# Reading an antibody interface with the zebrafish C2orf76 homolog

A tryptophan ends the target sequence, and in the starting design both antibody chains gather around its broad indole ring. The target is the UPF0538 protein C2orf76 homolog from Danio rerio, and the binder is an antibody Fv.

Target: MMCDRAVLTVRLVRSFEHRNFKPLVFKDVNLDQTVDEFISFVKQDISVRAGLPPPFRKFDYDTLKIIHQAHGAKTNELVMSLEDDEKLILREGCRLRACGVANETELAFFKMTDYIKFKADPHSEW

Starting design: VH: EVQLVQSGAEVKKPGESLKISCKGSGYTFTDSDIGWVRQMPGKGLEWMGIISPRSSKTRYSPSFQGQVTISADKSITTAYLQWSSLKASDTAMYYCAREGGIFSRDPFHWGQGTLVTVSS VL: DIVMTQTPLSSPVTLGQPASISCRSSQSLEDEDGFIRLYWLQQRPGQPPRLLIYEASKLASGVPDRFSGSGAGTDFTLKISRVEAEDVGVYYCMQILKGPYTFGGGTKVEIK

Predicted complex (target, then binder):
Amino acid sequence: MMCDRAVLTVRLVRSFEHRNFKPLVFKDVNLDQTVDEFISFVKQDISVRAGLPPPFRKFDYDTLKIIHQAHGAKTNELVMSLEDDEKLILREGCRLRACGVANETELAFFKMTDYIKFKADPHSEW
Amino acid sequence: EVQLVQSGAEVKKPGESLKISCKGSGYTFTDSDIGWVRQMPGKGLEWMGIISPRSSKTRYSPSFQGQVTISADKSITTAYLQWSSLKASDTAMYYCAREGGIFSRDPFHWGQGTLVTVSS
Amino acid sequence: DIVMTQTPLSSPVTLGQPASISCRSSQSLEDEDGFIRLYWLQQRPGQPPRLLIYEASKLASGVPDRFSGSGAGTDFTLKISRVEAEDVGVYYCMQILKGPYTFGGGTKVEIK
């Protein structure tokens, strides 16, 4: 087999406002699987993964979005764009590769309702 | 590369007004809060307040509420700190600081500082 | 407001010897998800602050491994295992759990 499977980082987001996230690395990911299959796989891993705190284990993540450099690529800071959702949110029924996922892609995994709330007024709690 | 470039040093007299600036670049200005920190000569750091540029919402530390005005102009990616009537006790170094994005390890990126000297 | 108390105020240290800085908060800095909202900053003479340690114990990018942080709850420690000339400056702890954000009073590290 000449083709290696991908390495993906999935950042579990508990809170956008408080910046609470934990990265998980997945090796040997088949990019020809569907988004639904991958979400199921990640949720299964979360349920049994050692060292994952309870708040992260029992949260209803439902949405994957590609993370990349901010607009214009003028910073080395990885950010989650609040725009381009149609391009960057992985759609049900789509295969990972077709959704733009490649080796070393970083993904945010979060609850869509939390994202919608944050997107309406993106700020820190002071 | 995130950069915050502040306006130059100021020498003022008591009672004068002043507005100093902090221009952000290398990031989406409206996606991050930006604030101001005071450092009086020979003293520590103290947060003055922050602004959310997208909404223009400001929040001040209690001791600075009513003492200064924090504002932003998102069209030129610039935040401001403003006094209507300076006092000698306002002599200090002032830093702007931008909060990092949701995935940033660094909670704040800092400007170079603006020295404000108020003396008669 | 969360009060941050640093000791000592000044830490003169012989080159190559360790330094230890303490920070105490008036309430726990652990959030509901288990993150510790305590940060250590270094301010070299004439420079703005710079991040050394995030989340109490995690080393920031580009910071030498002679720096380390520890602690939980309300008690935190920054250690420099072997002080070098470039480590001269003032060190601050900072909390961002709850606004207004607050700093400790600072600890001056200097070579004696």

All structures and binding changes here come from computational predictions for each variant, not from measurements. Numbering is sequential along each chain. Binder residues carry VH or VL, and unlabelled residues belong to the target.

At the start, VH W47, I50 and R59 join VL P100 and Y101 around that tryptophan, W126. VH F103 lies against target R11, V13, F21, I67 and A108, while CDR-L1 hydrogen-bonds to N20.

## 1. VH 31 and VL 101

Once D to Y at VH position 31 and Y to V at VL position 101 are in the sequence, predicted affinity is probably lower.

The CDR-H1 tyrosine keeps the contact with L82, bonds to its backbone and reaches V79 and S81. The smaller CDR-L3 valine still meets W126, but VH R59 and VL P100 no longer rest against it. A looser enclosure of the tryptophan may outweigh the gains. The starting design remains the running best.

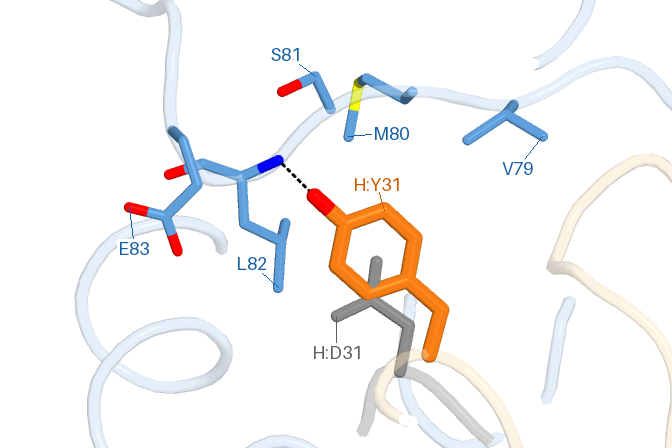
D to Y at VH position 31 beside target V79, S81 and L82, with the old side chain gray, the new one orange and target residues blue. Dashes in these pictures mark polar contacts in a single prediction; the text goes by what most predictions agree on, which may be fewer bonds.

## 2. VL 37

Given R to Q at VL position 37, modelled binding stays about level.

Like arginine, glutamine at this CDR-L1 position hydrogen-bonds to N20 and the H18 backbone, and it also leans on H18. This suggests that a hydrogen-bond donor matters more here than a positive charge. The substitution is not kept.

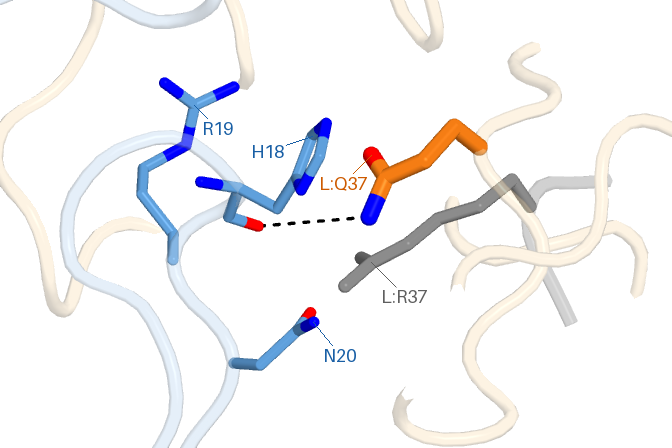
R to Q at VL position 37, with target H18, R19 and N20.

## 3. VH 33 and VH 105

The mutant with D to G at VH position 33 and R to P at VH position 105 is predicted to be strongly affinity-enhancing.

The CDR-H1 aspartate touches H123 and hydrogen-bonds to S124, whereas glycine only grazes P122. In CDR-H3, proline gives up the arginine's contact with F21. Meanwhile, VH S52 gains hydrogen bonds to D121 and the P122 backbone.

The contacts alone hardly explain so large a gain. Removing a carboxylate may spare the cost of stripping away its water, and proline may stiffen the loop, but neither effect is isolated. Both substitutions enter the running best.

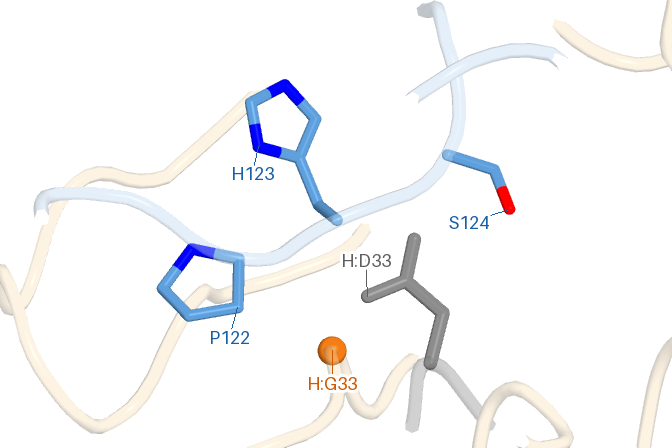
D to G at VH position 33, with target P122, H123 and S124.

## 4. VH 102

After I to V at VH position 102, the binder is expected to hold the target about as tightly as the running best does.

One carbon shorter, valine keeps this CDR-H3 position against F16 and F118 but loses R19. Covering the aromatic rings with a branched hydrophobic group appears sufficient. Isoleucine stays.

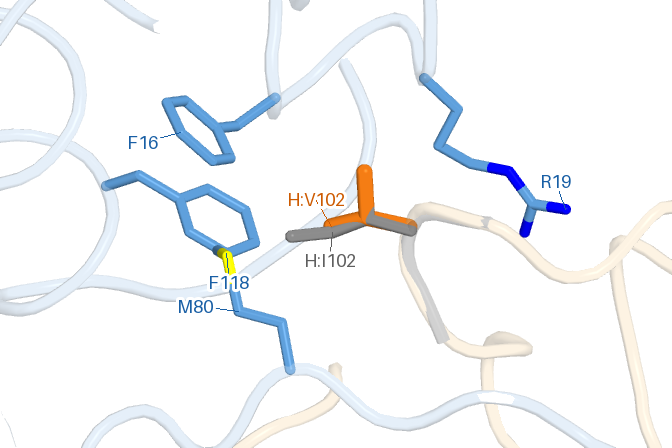
I to V at VH position 102, with target F16, R19 and F118.

## 5. VH 54 and VL 98

Once R to L at VH position 54 and K to H at VL position 98 are in place, computed affinity is lower.

Leucine in CDR-H2 retains P122 and adds A120, while neighbouring VH S55 stops resting against D121. At VL 98, either side chain merely brushes W126. Losing positive charge near the target's acidic tail may hurt, although the contacts give no clear cause. Neither substitution is kept.

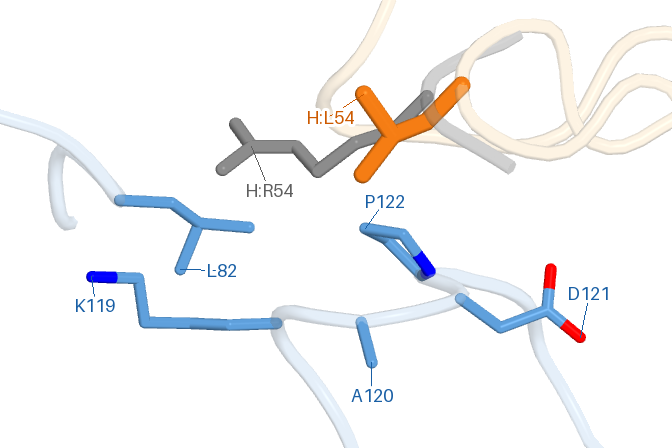
R to L at VH position 54, with target A120, D121 and P122.

## 6. VH 31 and VH 58

Given D to E at VH position 31 and T to I at VH position 58, predicted binding drops.

The longer glutamate reaches S81 and bonds to the L82 backbone, but remains near the negative E83. VH 58 has no stable target contact in either form. Elsewhere, VH S52 loses its bond to P122, and VH S104 its bond to R19. An indirect shift of the loops is plausible, though which substitution would cause it is unclear. The running best is unchanged.

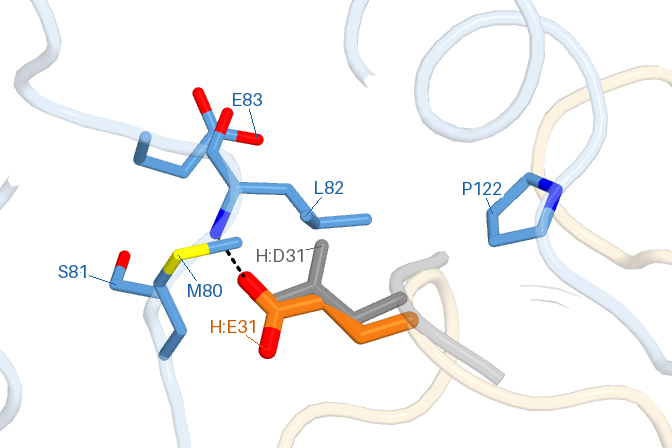
D to E at VH position 31, with target S81, L82 and E83.

## 7. VH 31 and VL 34

The mutant with D to E at VH position 31 and G to Y at VL position 34 is predicted to be roughly affinity-neutral.

Glutamate again bonds to the L82 backbone. The CDR-L1 tyrosine reaches P53 and P55, which glycine does not, while adjacent VL F35 loses K22. Touching new surface need not improve a design, and neither substitution is carried forward.

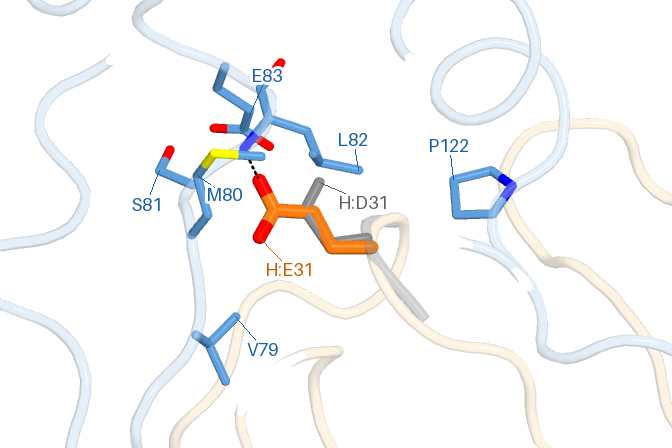
D to E at VH position 31, beside the target stretch from V79 to E83.

## 8. VH 102 and VL 99

After I to P at VH position 102 and G to P at VL position 99, the modelled binder holds on far more loosely than the running best does.

The CDR-L3 proline settles against W126, which glycine only skims. The CDR-H3 proline keeps F118 but trades F16 and R19 for L82, and VH F103 loses R11. Proline restricts the backbone and removes its amide hydrogen, so distortion of this central loop is a reasonable inference. The pair is set aside.

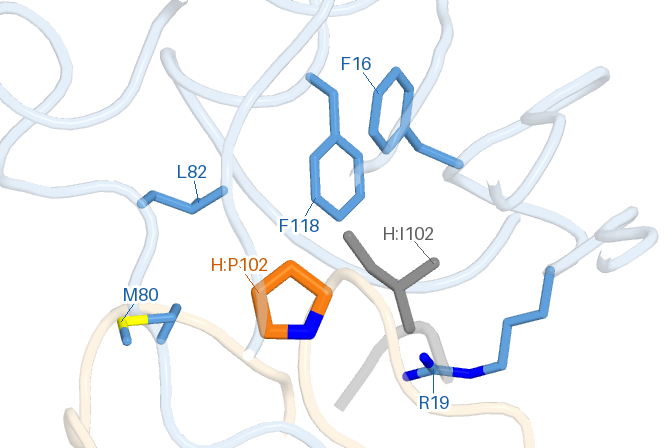
I to P at VH position 102, with target F16, R19, L82 and F118.

## 9. VH 52 and VL 31

Once S to R at VH position 52 and D to Q at VL position 31 are introduced, expected affinity is much lower.

Serine's hydrogen bonds to D121 and the P122 backbone give way to a salt bridge with D121 and a bond to H123. In CDR-L1, glutamine loses the aspartate's bond to N20, and VL D33 no longer lies against R14. Either site may need a short polar side chain, and the new salt bridge does not rescue the pair. Both substitutions are dropped.

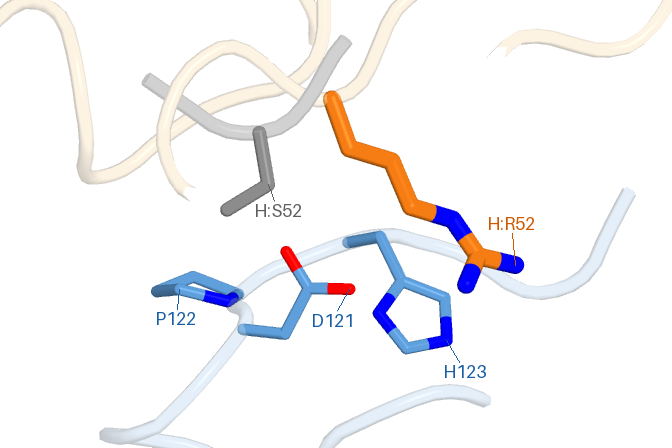
S to R at VH position 52, with target D121, P122 and H123.

## 10. VH 98, VH 102 and VH 106

Given R to Y at position 98, I to Y at position 102 and D to T at position 106, all in VH, computed binding drops sharply.

VH Y98 forfeits the salt bridge to E77, although VH T106 now hydrogen-bonds to that residue. VH Y102 leaves F118, spreads onto V13 and S15, and bonds to the backbone of S15 and N20. VH E99 loses its bond to S124. These changes suggest a costly rearrangement of CDR-H3, with no single culprit established. None is kept.

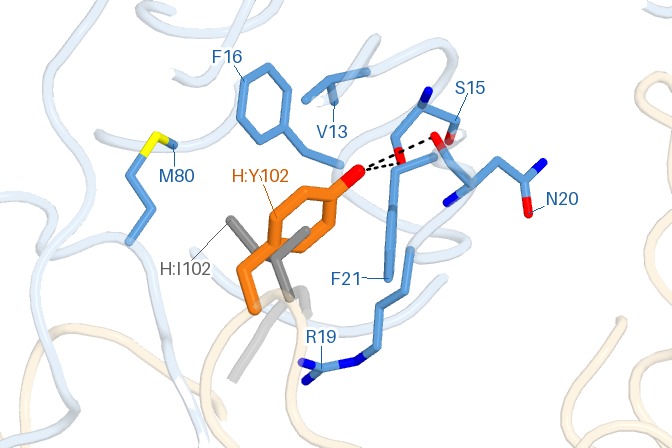
I to Y at VH position 102, with target V13, S15, F16, R19 and N20.

## 11. VH 31, VH 55 and VL 35

The mutant with D to L at VH position 31, S to Y at VH position 55 and F to L at VL position 35 is predicted to be strongly affinity-reducing.

VH L31 keeps L82 and removes the like charge beside E83. VH Y55 covers A120 to P122 and bonds to the A120 backbone, but both VH 52 and VH 55 lose their hydrogen bonds to D121. VL L35 retains N20 without reaching K22 or F56. Losing the serine network, the aromatic contact or both probably outweighs any relief of repulsion. The running best stands.

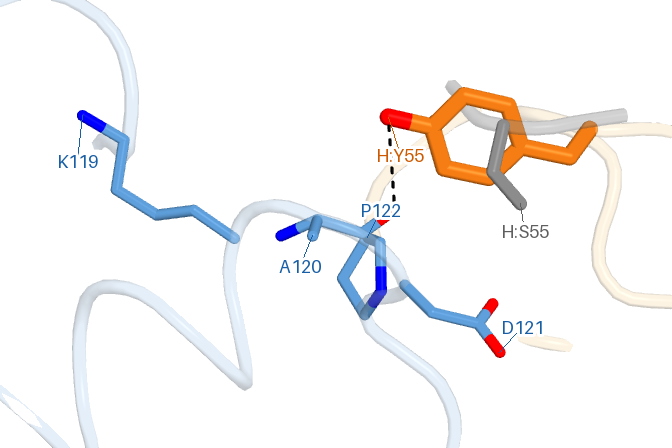
S to Y at VH position 55, with target A120, D121 and P122.

## 12. VH 31, VL 37 and VL 58

After D to E at VH position 31, R to K at VL position 37 and K to R at VL position 58, the binder is predicted to hold on slightly more tightly than the running best does.

Every charge is preserved. Glutamate adds its bond to the L82 backbone, lysine keeps the bonds to H18 and N20, and VL 58 still has no lasting target contact. The same glutamate appears in trials 6 and 7 without a net gain, so it cannot take sole credit. All three substitutions are carried forward.

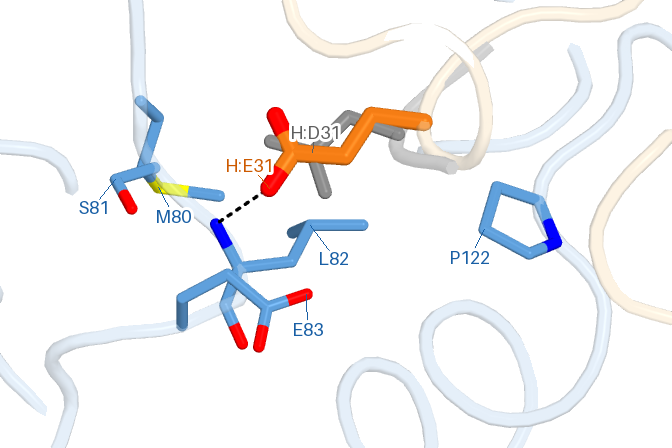
D to E at VH position 31, with target M80, S81, L82 and E83.

## 13. VL 99

Once G to P at VL position 99 is in the sequence, predicted affinity is slightly higher.

Glycine only skims E125 and W126, whereas proline sets its nonpolar ring against the tryptophan. VH S52 and VH K57 also meet W126 as VH W47 lets go. A snugger seat for the indole may explain the gain. The result also points to VH P102 as the likelier problem in trial 8. VL P99 joins the running best.

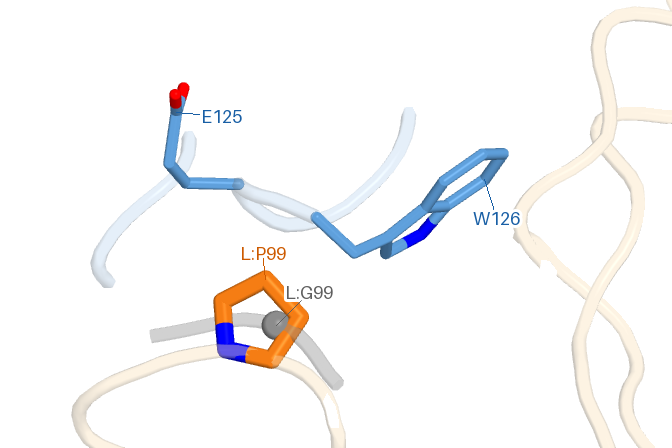
G to P at VL position 99, with target E125 and W126.

## 14. VH 28, VH 54 and VH 106

Given T to K at position 28, R to A at position 54 and D to Y at position 106, all in VH, modelled binding drops.

Lysine forms a salt bridge with E83. Alanine, however, loses the arginine's bond to the K119 backbone and scarcely reaches P122. VH 106 exchanges its backbone bond to R19 for contacts with T75 and N76. As in trial 5, removing VH R54 accompanies a decline, which suggests a role without proving it. None of these substitutions is kept.

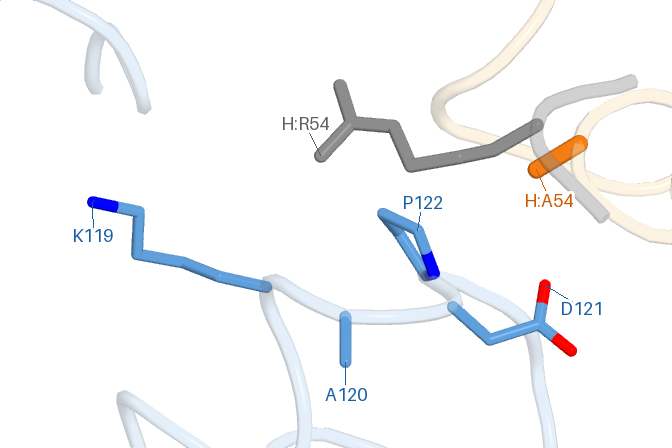
R to A at VH position 54, with target K119, D121 and P122.

## The resulting design

The overall best comes from trial 13 and is predicted to bind far better than the start, with a confidently modelled interface. It carries VH E31, G33 and P105, together with VL K37, R58 and P99.

Final design: VH: EVQLVQSGAEVKKPGESLKISCKGSGYTFTESGIGWVRQMPGKGLEWMGIISPRSSKTRYSPSFQGQVTISADKSITTAYLQWSSLKASDTAMYYCAREGGIFSPDPFHWGQGTLVTVSS VL: DIVMTQTPLSSPVTLGQPASISCRSSQSLEDEDGFIKLYWLQQRPGQPPRLLIYEASRLASGVPDRFSGSGAGTDFTLKISRVEAEDVGVYYCMQILKPPYTFGGGTKVEIK

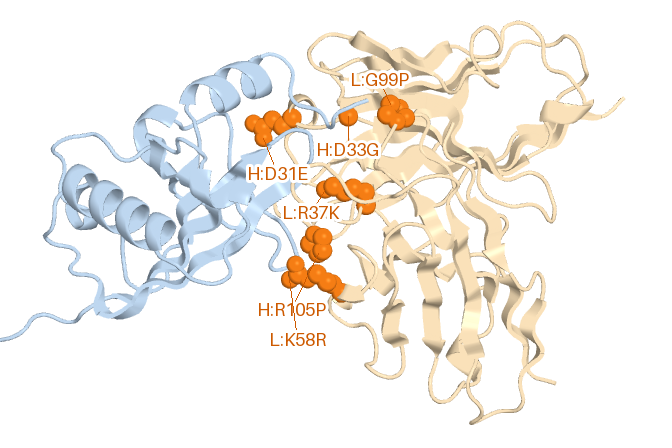
The whole final complex, with the target pale blue, the binder pale orange and side chains that differ from the start as orange spheres.

## What this target wants

The predictions favor a hydrophobic CDR-H3 tip, with isoleucine or valine at VH 102 against F16. Beside it, VH F103, which is never varied, covers the patch around V13, F21 and I67. The largest predicted gain comes from glycine at VH 33 and proline at VH 105 together.

Along the target's tail, the favored designs keep small hydroxyl groups at VH 52 and VH 55 for D121, arginine at VH 54 against P122, and proline at VL 99 against W126. Around N20, they keep aspartates at VL 31 and VL 33, an aromatic ring at VL 35 and a hydrogen-bond donor at VL 37.

The predictions disfavor combinations that put proline or tyrosine at VH 102, enlarge those CDR-H2 serines, remove VH R54, or shrink VL F35 or, less certainly, VL Y101. Each warning rests on grouped substitutions, but together they favor preserving established contacts over reaching for new ones.